The starting design is an antibody Fv modelled against a DNA primase/helicase from Streptomyces, or possibly one domain of it.

Target: MGRFVSEVCALGPALRAEQTRLHAAYREWCRAEGVHPVSSRALAARIRETVGLASPKAMVLSRQRTYYPGIGLPAAGEAA

Starting design: VH: EVQLQQSGPELVQPGASVKISCKTSGYNFTRYSVHWVKQSHGKSLEWIGGIAPKKGRTSYKQSFKDKATLTVDKSSSTAYMELNSLTSEDSAVYYCATIGLDYWGQGTLVTVSA VL: DILLTQSPAILSVSPGERVSFSCRASQSVDIYLHWFQQRINGSPRLLIEYISILASGIPSRFSGSGSGTDFTLTINSVESEDIADYYCQQDYSFLLTFGSGTKLEIK

Predicted starting complex, target first:
């Protein structure tokens, strides 16, 4: 999980990543590396910890989609 | 915008091989697998396999392991599927898809005729 | 391989009716269950991702529900443009699978 963040993600206060897109990118990284992914719940908890969120309620809701603040996928222009 | 453009239809003889291309654009090609799906006329969708472009790791449905070969060219953001030893059972539309199965190509019709 | 069983094979309904499509997995797929629509002569189109999340541009009459092994796609009020085949798909496994599909016919 720490390697995924360092290799695929960018951290910064102006960034955000849609939850489904970030989870999809994590699972693709696992597939490419031959690593067994953690559960969706465990992944969500670890990402929130990484970006300093205390609870799921601190997630950003925009246009009926949920975002993690403070993390992004570089060149992720497909995130609507 | 994400686009997948597949090579055109193929009419081939039994025993031949065909190589279908899937040119991608509008996203980070090495971040997401390209998946290939078969659909015979009037039948359901059947996953063939997928390739993770970063390191070339492949996964195949068992029934396709001796039929299909998946490759990528990272410099052109293009995925390929080669089908070998073609028979009439291989006549189908073949799709590529990426970012999971969120974005699909237009399909490539392969017709195997005597 | 994770088997996805869709039922029924064919649904025939009138415009405006509510219709539900069933998909059952042979083992838990966590949240990694998605629904696709395929109109005649078209490529498959993502409708619902992660059980219940509408894909971009999908009308609100479509909804998804379920958990673990038992999943449902619902069209709240069927329209003529909904004539299509509908597939569930899992990517919990790195070996992806589709259900056999349900054909929606509209009178």
């Amino acid at each position: 999980m720490g390697r995924f963040v360092s290799e695929v993600c960018a951290l910064g206060p102006a960034l955000r990543a849609e939850q489904t897109r970030l989870h999809a990118a994590y699972r693709e990284w696992c597939r490419a590396e031959g690593v067994h992914p953690v559960s969706s719940r465990a992944l969500a908890a670890r990402i929130r910890e990484t970006v300093g969120l205390a609870s799921p309620k601190a997630m950003v809701l925009s246009r009926q989609r949920t975002y993690y603040p403070g993390i992004g996928l570089p060149a992720a222009g497909e995130a609507a | 915008e994400v686009q997948l453009q597949q090579s055109g239809p193929e009419l081939v003889q039994p025993g031949a091989s065909v190589k279908i291309s899937c040119k991608t654009s509008g996203y980070n090609f090495t971040r997401y697998s390209v998946h290939w799906v078969k659909q015979s006329h009037g039948k359901s969708l059947e996953w063939i396999g997928g390739i993770a472009p970063k390191k070339g790791r492949t996964s195949y449905k068992q029934s396709f392991k001796d039929k299909a070969t998946l490759t990528v060219d990272k410099s052109s953001s293009t995925a390929y599927m080669e089908l070998n030893s073609l028979t009439s059972e291989d006549s189908a539309v073949y799709y590529c898809a990426t970012i999971g199965l969120d974005y699909w190509g237009q399909g490539t019709l392969v017709t195997v005729s005597a | 391989d994770i088997l996805l069983t869709q039922s029924p094979a064919i649904l025939s309904v009138s415009p405006g009716e509510r219709v539900s499509f069933s998909c059952r997995a042979s083992q838990s797929v966590d949240i990694y269950l998605h629904w696709f629509q395929q109109r005649i002569n078209g490529s498959p189109r993502l409708l619902i991702e992660y059980i219940s999340i509408l894909a971009s541009g999908i009308p609100s009459r479509f909804s998804g529900s379920g958990s673990g092994t038992d999943f449902t796609l619902t069209i709240n009020s069927v329209e003529s443009e909904d004539i299509a085949d509908y597939y569930c798909q899992q990517d919990y496994s790195f070996l992806l699978t589709f259900g056999s599909g349900t054909k929606l016919e509209i009178k």

Numbering runs sequentially along each chain, without an antibody scheme. Nothing here is measured: every structure and every effect on binding is a prediction.

The Fv straddles a target helix. On the heavy side, Tyr32 and Ser33 meet target Glu28, Lys54 and Lys55 pair with target Glu33, and Asp102 pairs with target Arg21. Heavy Arg31 lies against target Leu73 and Pro74. On the light side, Tyr32, Asp91 and Tyr92 gather around target Arg27, Asp30 holds target Ser40, and Phe94 rests on target Cys30, Arg31 and Pro37. Each round makes a swap in the best design so far, the parent sequence.

Let's talk about light S56N. It leaves predicted binding about where it was. The serine, in CDR-L2, only grazes target Arg65, and the asparagine finds no lasting partner. The salt bridge from heavy Lys54 to target Glu7 and the backbone hydrogen bond from light Leu54 to target Arg65 also drop out, which suggests that neither is essential. The parent sequence stays.

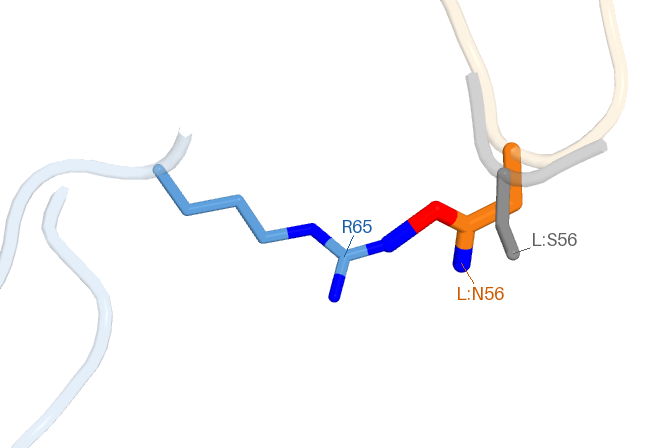
Light S56N beside target Arg65, with the old side chain in gray, the new one in orange and the target in blue. Each close-up shows one of several predicted models, with close polar atoms joined by dashes; only those that persist from model to model count as bonds in the text.

Introduced into the parent sequence, heavy Y32N produces a large loss in predicted binding. The CDR-H1 tyrosine lies against target Glu28, and with asparagine the Fv can no longer be placed reliably. A small amide probably cannot cover the helix as the ring does, so tyrosine stays.

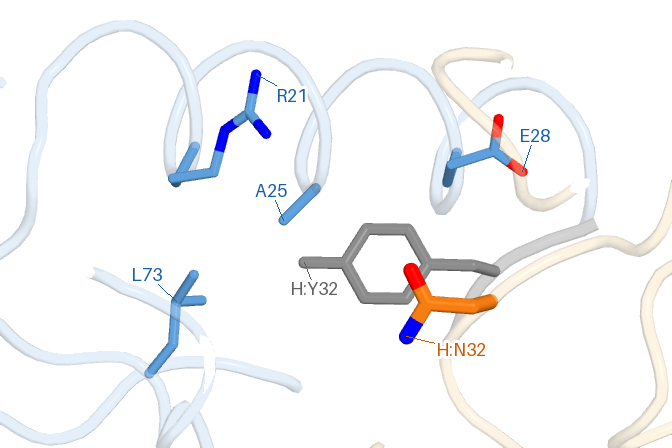
Heavy Y32N laid onto the parent's pose, with target Arg21, Ala25, Glu28 and Leu73.

Light Y32T seems to diminish the modelled affinity and is not kept. Threonine still touches target Arg27 from CDR-L1, as the tyrosine does, and heavy Asn28 picks up a contact with target Ala80. The likely cost is surface area, since an aromatic ring offers a long arginine side chain much more to lie on.

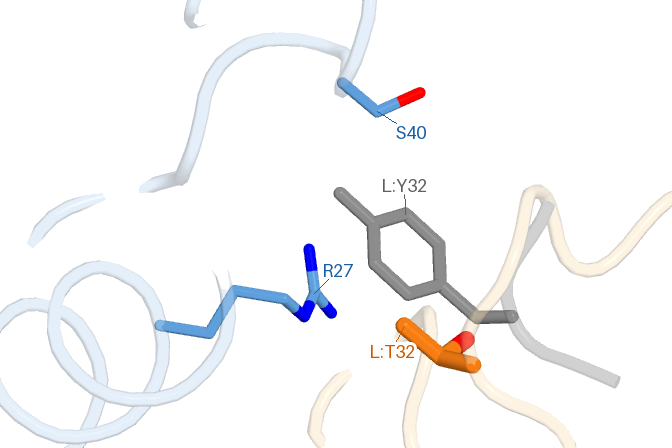
Light Y32T with target Arg27 and Ser40.

After heavy S33R, the computed affinity is far lower. This CDR-H1 serine hydrogen-bonds to target Glu28 through both backbone and side chain, whereas the variant has no dependable binding mode. Arginine might look like a good partner for glutamate, but there is probably no room for it at such close range. Serine is retained.

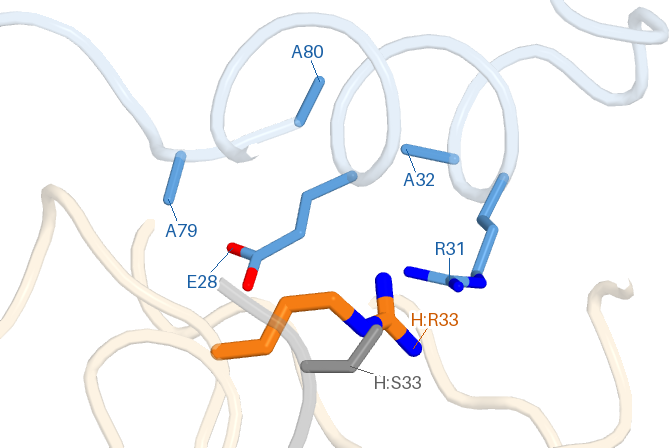
Heavy S33R with target Glu28, Arg31, Ala32, Ala79 and Ala80.

Now take light D91N. It is predicted to hurt binding badly and is dropped. The CDR-L3 aspartate bonds to target Arg27 through its own backbone, which asparagine shares, yet the variant does not dock convincingly. That contact cannot explain the loss. Perhaps the negative charge supports the loop or complements the arginine from a distance.

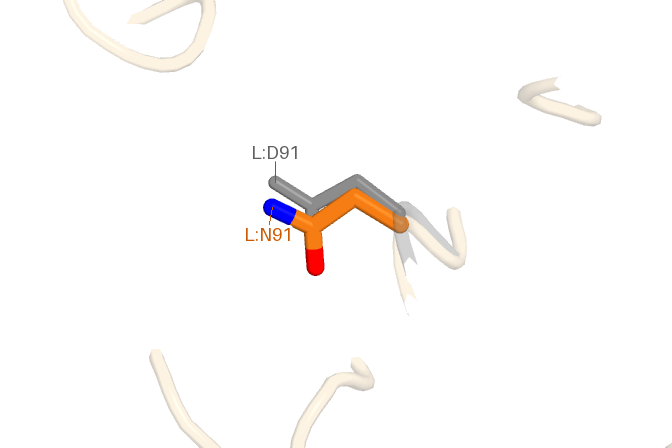
Light D91N laid onto the parent's pose, with no target residue close enough to draw.

Placed in the parent sequence, heavy R57D causes a steep fall in expected binding. From CDR-H2, the arginine hydrogen-bonds to the backbone of target Ala32 and leans on Gly34, where the helix ends. With aspartate, the placement becomes uncertain. An acid plausibly suits neither the exposed carbonyls of a helix end nor neighbouring target Glu33, and arginine stays.

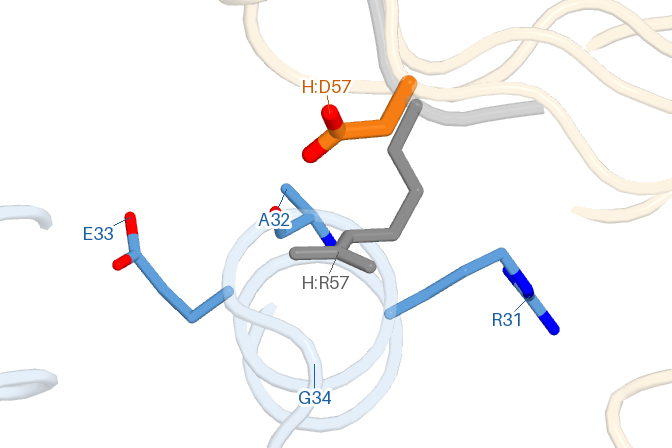
Heavy R57D overlaid on the parent's pose, with target Arg31, Ala32, Glu33 and Gly34.

Light Y32N appears to cut predicted affinity sharply. The ring that supports target Arg27 is removed again, and this time no credible complex emerges. Threonine may preserve a little nonpolar contact that the more polar asparagine cannot. Tyrosine outperforms both and remains.

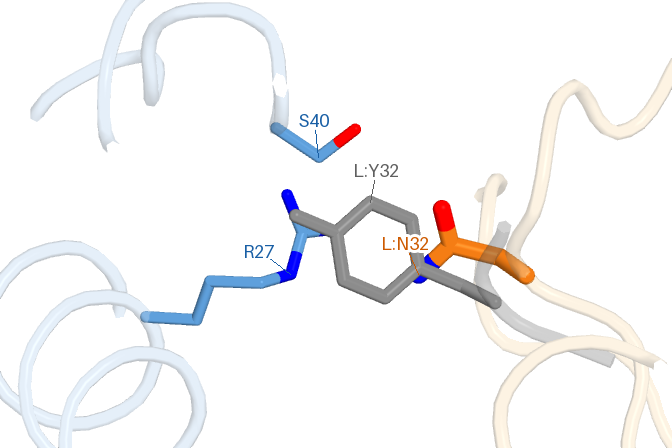
Light Y32N overlaid on the parent's pose, with target Arg27 and Ser40.

After heavy I99R, the modelled affinity is higher, and the variant becomes the parent sequence. The CDR-H3 isoleucine has no consistent contact with the target. The arginine sits near target Arg21, a like charge, and the backbone bond from light Leu54 to target Arg65 is lost. These contacts do not account for the gain.

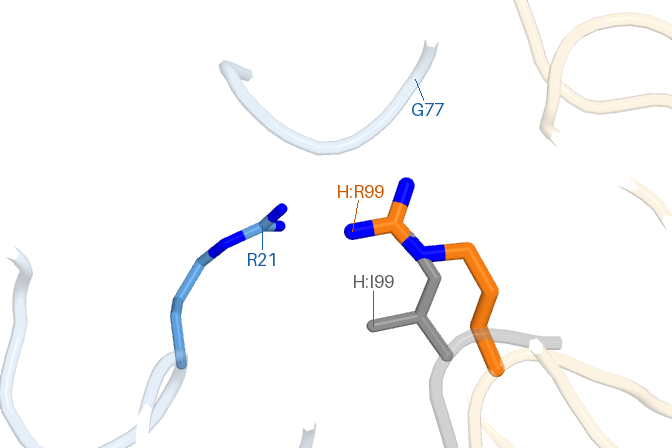
Heavy I99R with target Arg21 and Gly77.

Let's turn to light D91L. It greatly weakens predicted binding and is discarded. The parent's backbone bond to target Arg27 gives way to a complex too uncertain to interpret. With both a similarly shaped amide and a hydrophobe failing here, the carboxylate itself probably matters.

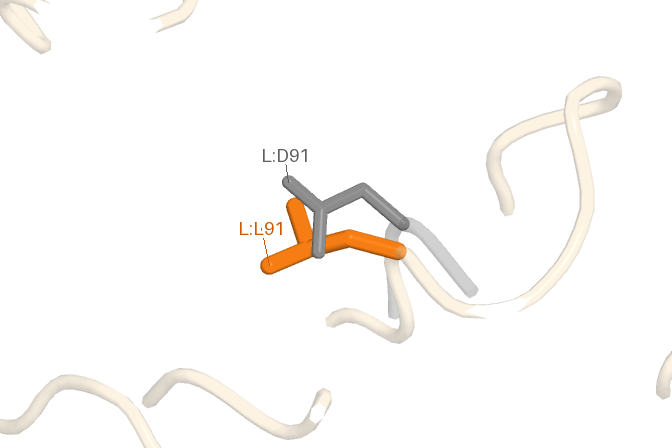
Light D91L laid onto the parent's pose, with no target residue near enough to show.

Introduced into the parent sequence, heavy N28W produces essentially no net change in computed binding. The CDR-H1 asparagine has no stable partner in this parent, while tryptophan reaches target Ala76, and light Leu54 regains its bond to target Arg65. The added contact brings no evident benefit, so asparagine stays.

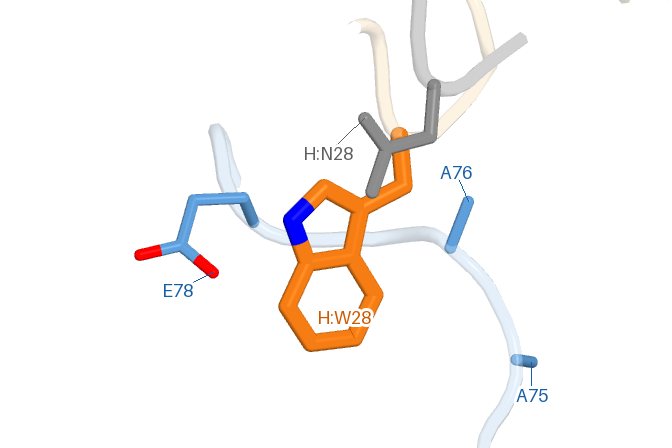
Heavy N28W with target Ala75, Ala76 and Glu78.

Heavy S33V seems to diminish expected affinity severely and is left behind. Valine lacks the hydroxyl that bonds to target Glu28, and the Fv loses its well-defined seat. Taken with the arginine result, this suggests that the position needs a side chain that is both small and able to hydrogen-bond.

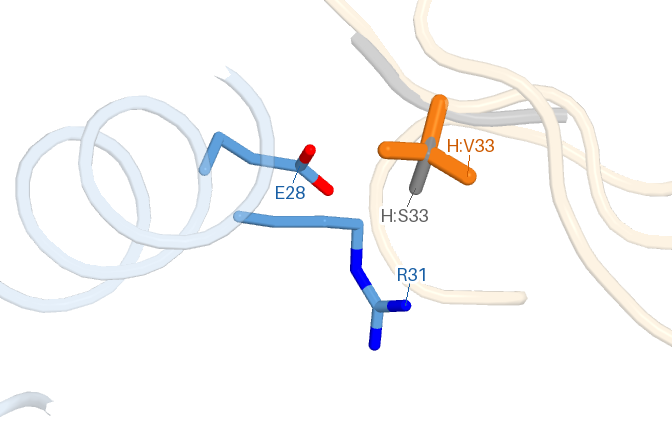
Heavy S33V superposed on the parent's pose, with target Glu28 and Arg31.

After heavy R31F, the predicted affinity is higher. In the current parent, this CDR-H1 arginine only brushes target Val8, Glu28, Pro74, Ala75 and Glu78. Phenylalanine settles against target Val8, Ala25, Glu28, Trp29 and Ala76, a largely nonpolar patch that probably suits a ring better than a flexible, charged chain.

Its neighbours gain contacts too. Heavy Asn28 bonds to the backbone of target Ala75, heavy Tyr32 meets target Ala76, and heavy Arg99 forms a salt bridge with target Glu78. The swap joins heavy I99R in the parent sequence.

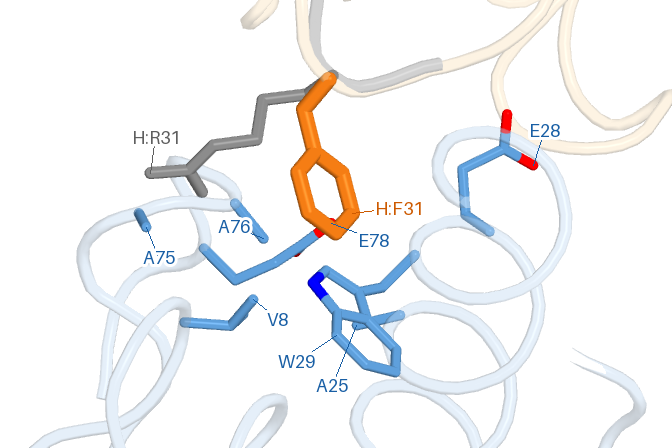
Heavy R31F with target Val8, Ala25, Glu28, Trp29, Ala75, Ala76 and Glu78.

Consider light D91N again, now in this updated parent. Once more it does major damage to modelled binding. Aspartate maintains its backbone bond to target Arg27, while the asparagine variant yields no trustworthy arrangement. The heavy-chain gains apparently do not relieve the need for the acid, which stays.

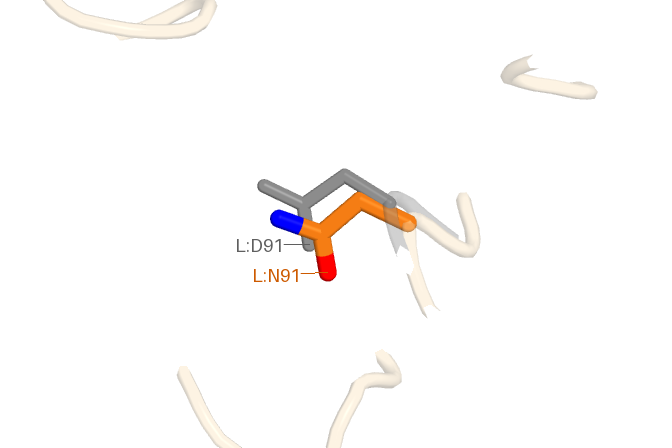
Light D91N laid onto the updated parent's pose, with no target residue close enough to draw.

Put into the parent sequence, light D30L brings a large loss in predicted binding. The CDR-L1 aspartate hydrogen-bonds to the backbone and side chain of target Ser40. Leucine's side chain can do neither, which may be why the Fv no longer finds a clear position. Aspartate is kept.

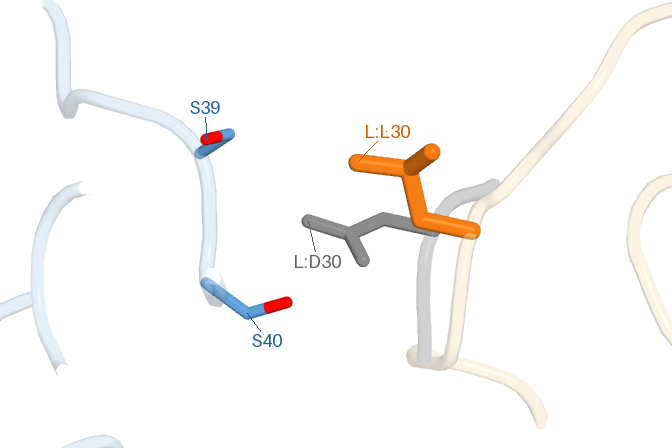
Light D30L superposed on the parent's pose, with target Ser39 and Ser40.

Heavy N28I seems to lower the computed affinity and is not carried forward. Isoleucine replaces the hydrogen bond to the backbone of target Ala75 with simple packing, and heavy Phe31 loses touch with target Val8, Ala25 and Glu28. In this parent, the asparagine may help hold CDR-H1 so that the ring stays seated.

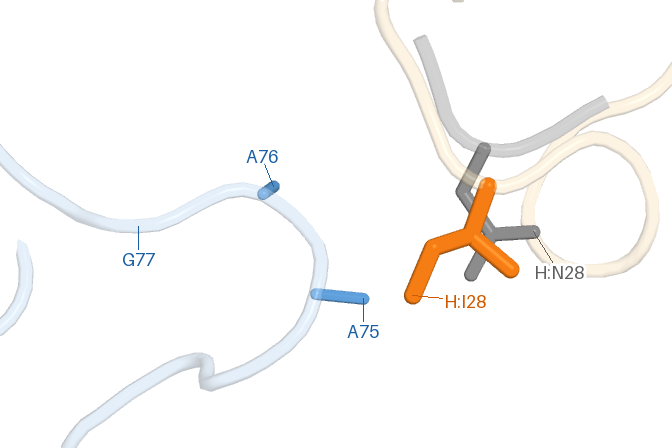
Heavy N28I with target Ala75, Ala76 and Gly77.

The best design overall is heavy I99R + R31F. It is predicted to bind far better than the starting design, although confidence in its modelled interface is only moderate.

Final design: VH: EVQLQQSGPELVQPGASVKISCKTSGYNFTFYSVHWVKQSHGKSLEWIGGIAPKKGRTSYKQSFKDKATLTVDKSSSTAYMELNSLTSEDSAVYYCATRGLDYWGQGTLVTVSA VL: DILLTQSPAILSVSPGERVSFSCRASQSVDIYLHWFQQRINGSPRLLIEYISILASGIPSRFSGSGSGTDFTLTINSVESEDIADYYCQQDYSFLLTFGSGTKLEIK

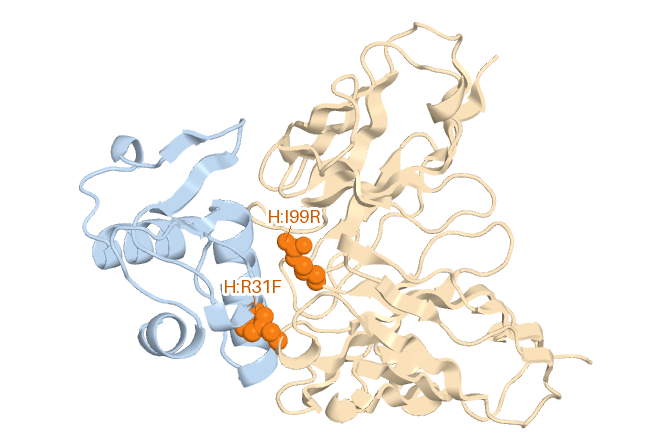
The whole final complex, with the target in pale blue, the binder in pale orange and the changed side chains, heavy Phe31 and Arg99, as orange spheres.

The predictions favor a binder that grips the target helix around Arg27 and Glu28 with aromatic rings and closely fitted polar groups. In CDR-H1, that means phenylalanine at heavy 31 for the patch around target Val8, Ala25 and Trp29, with tyrosine at heavy 32 and a small serine at heavy 33 for target Glu28. Once the phenylalanine is present, asparagine at heavy 28 is preferred to isoleucine. Arginine is favored at heavy 57, by the end of the helix, and at heavy 99, where it ultimately reaches target Glu78. The light chain does best with Tyr32 against target Arg27, Asp30 at target Ser40, and Asp91, whose side-chain role remains unexplained. The salt bridges from heavy Lys54, Lys55 and Asp102 and from light Glu49 are present in the final model, but no round tests those residues.

The models argue against shrinking either Tyr32, putting a bulkier residue at heavy 33, reversing the charge at heavy 57, or removing the acid at light 30 or 91. Light 56, at the rim of the interface, tolerates asparagine but gains nothing from it.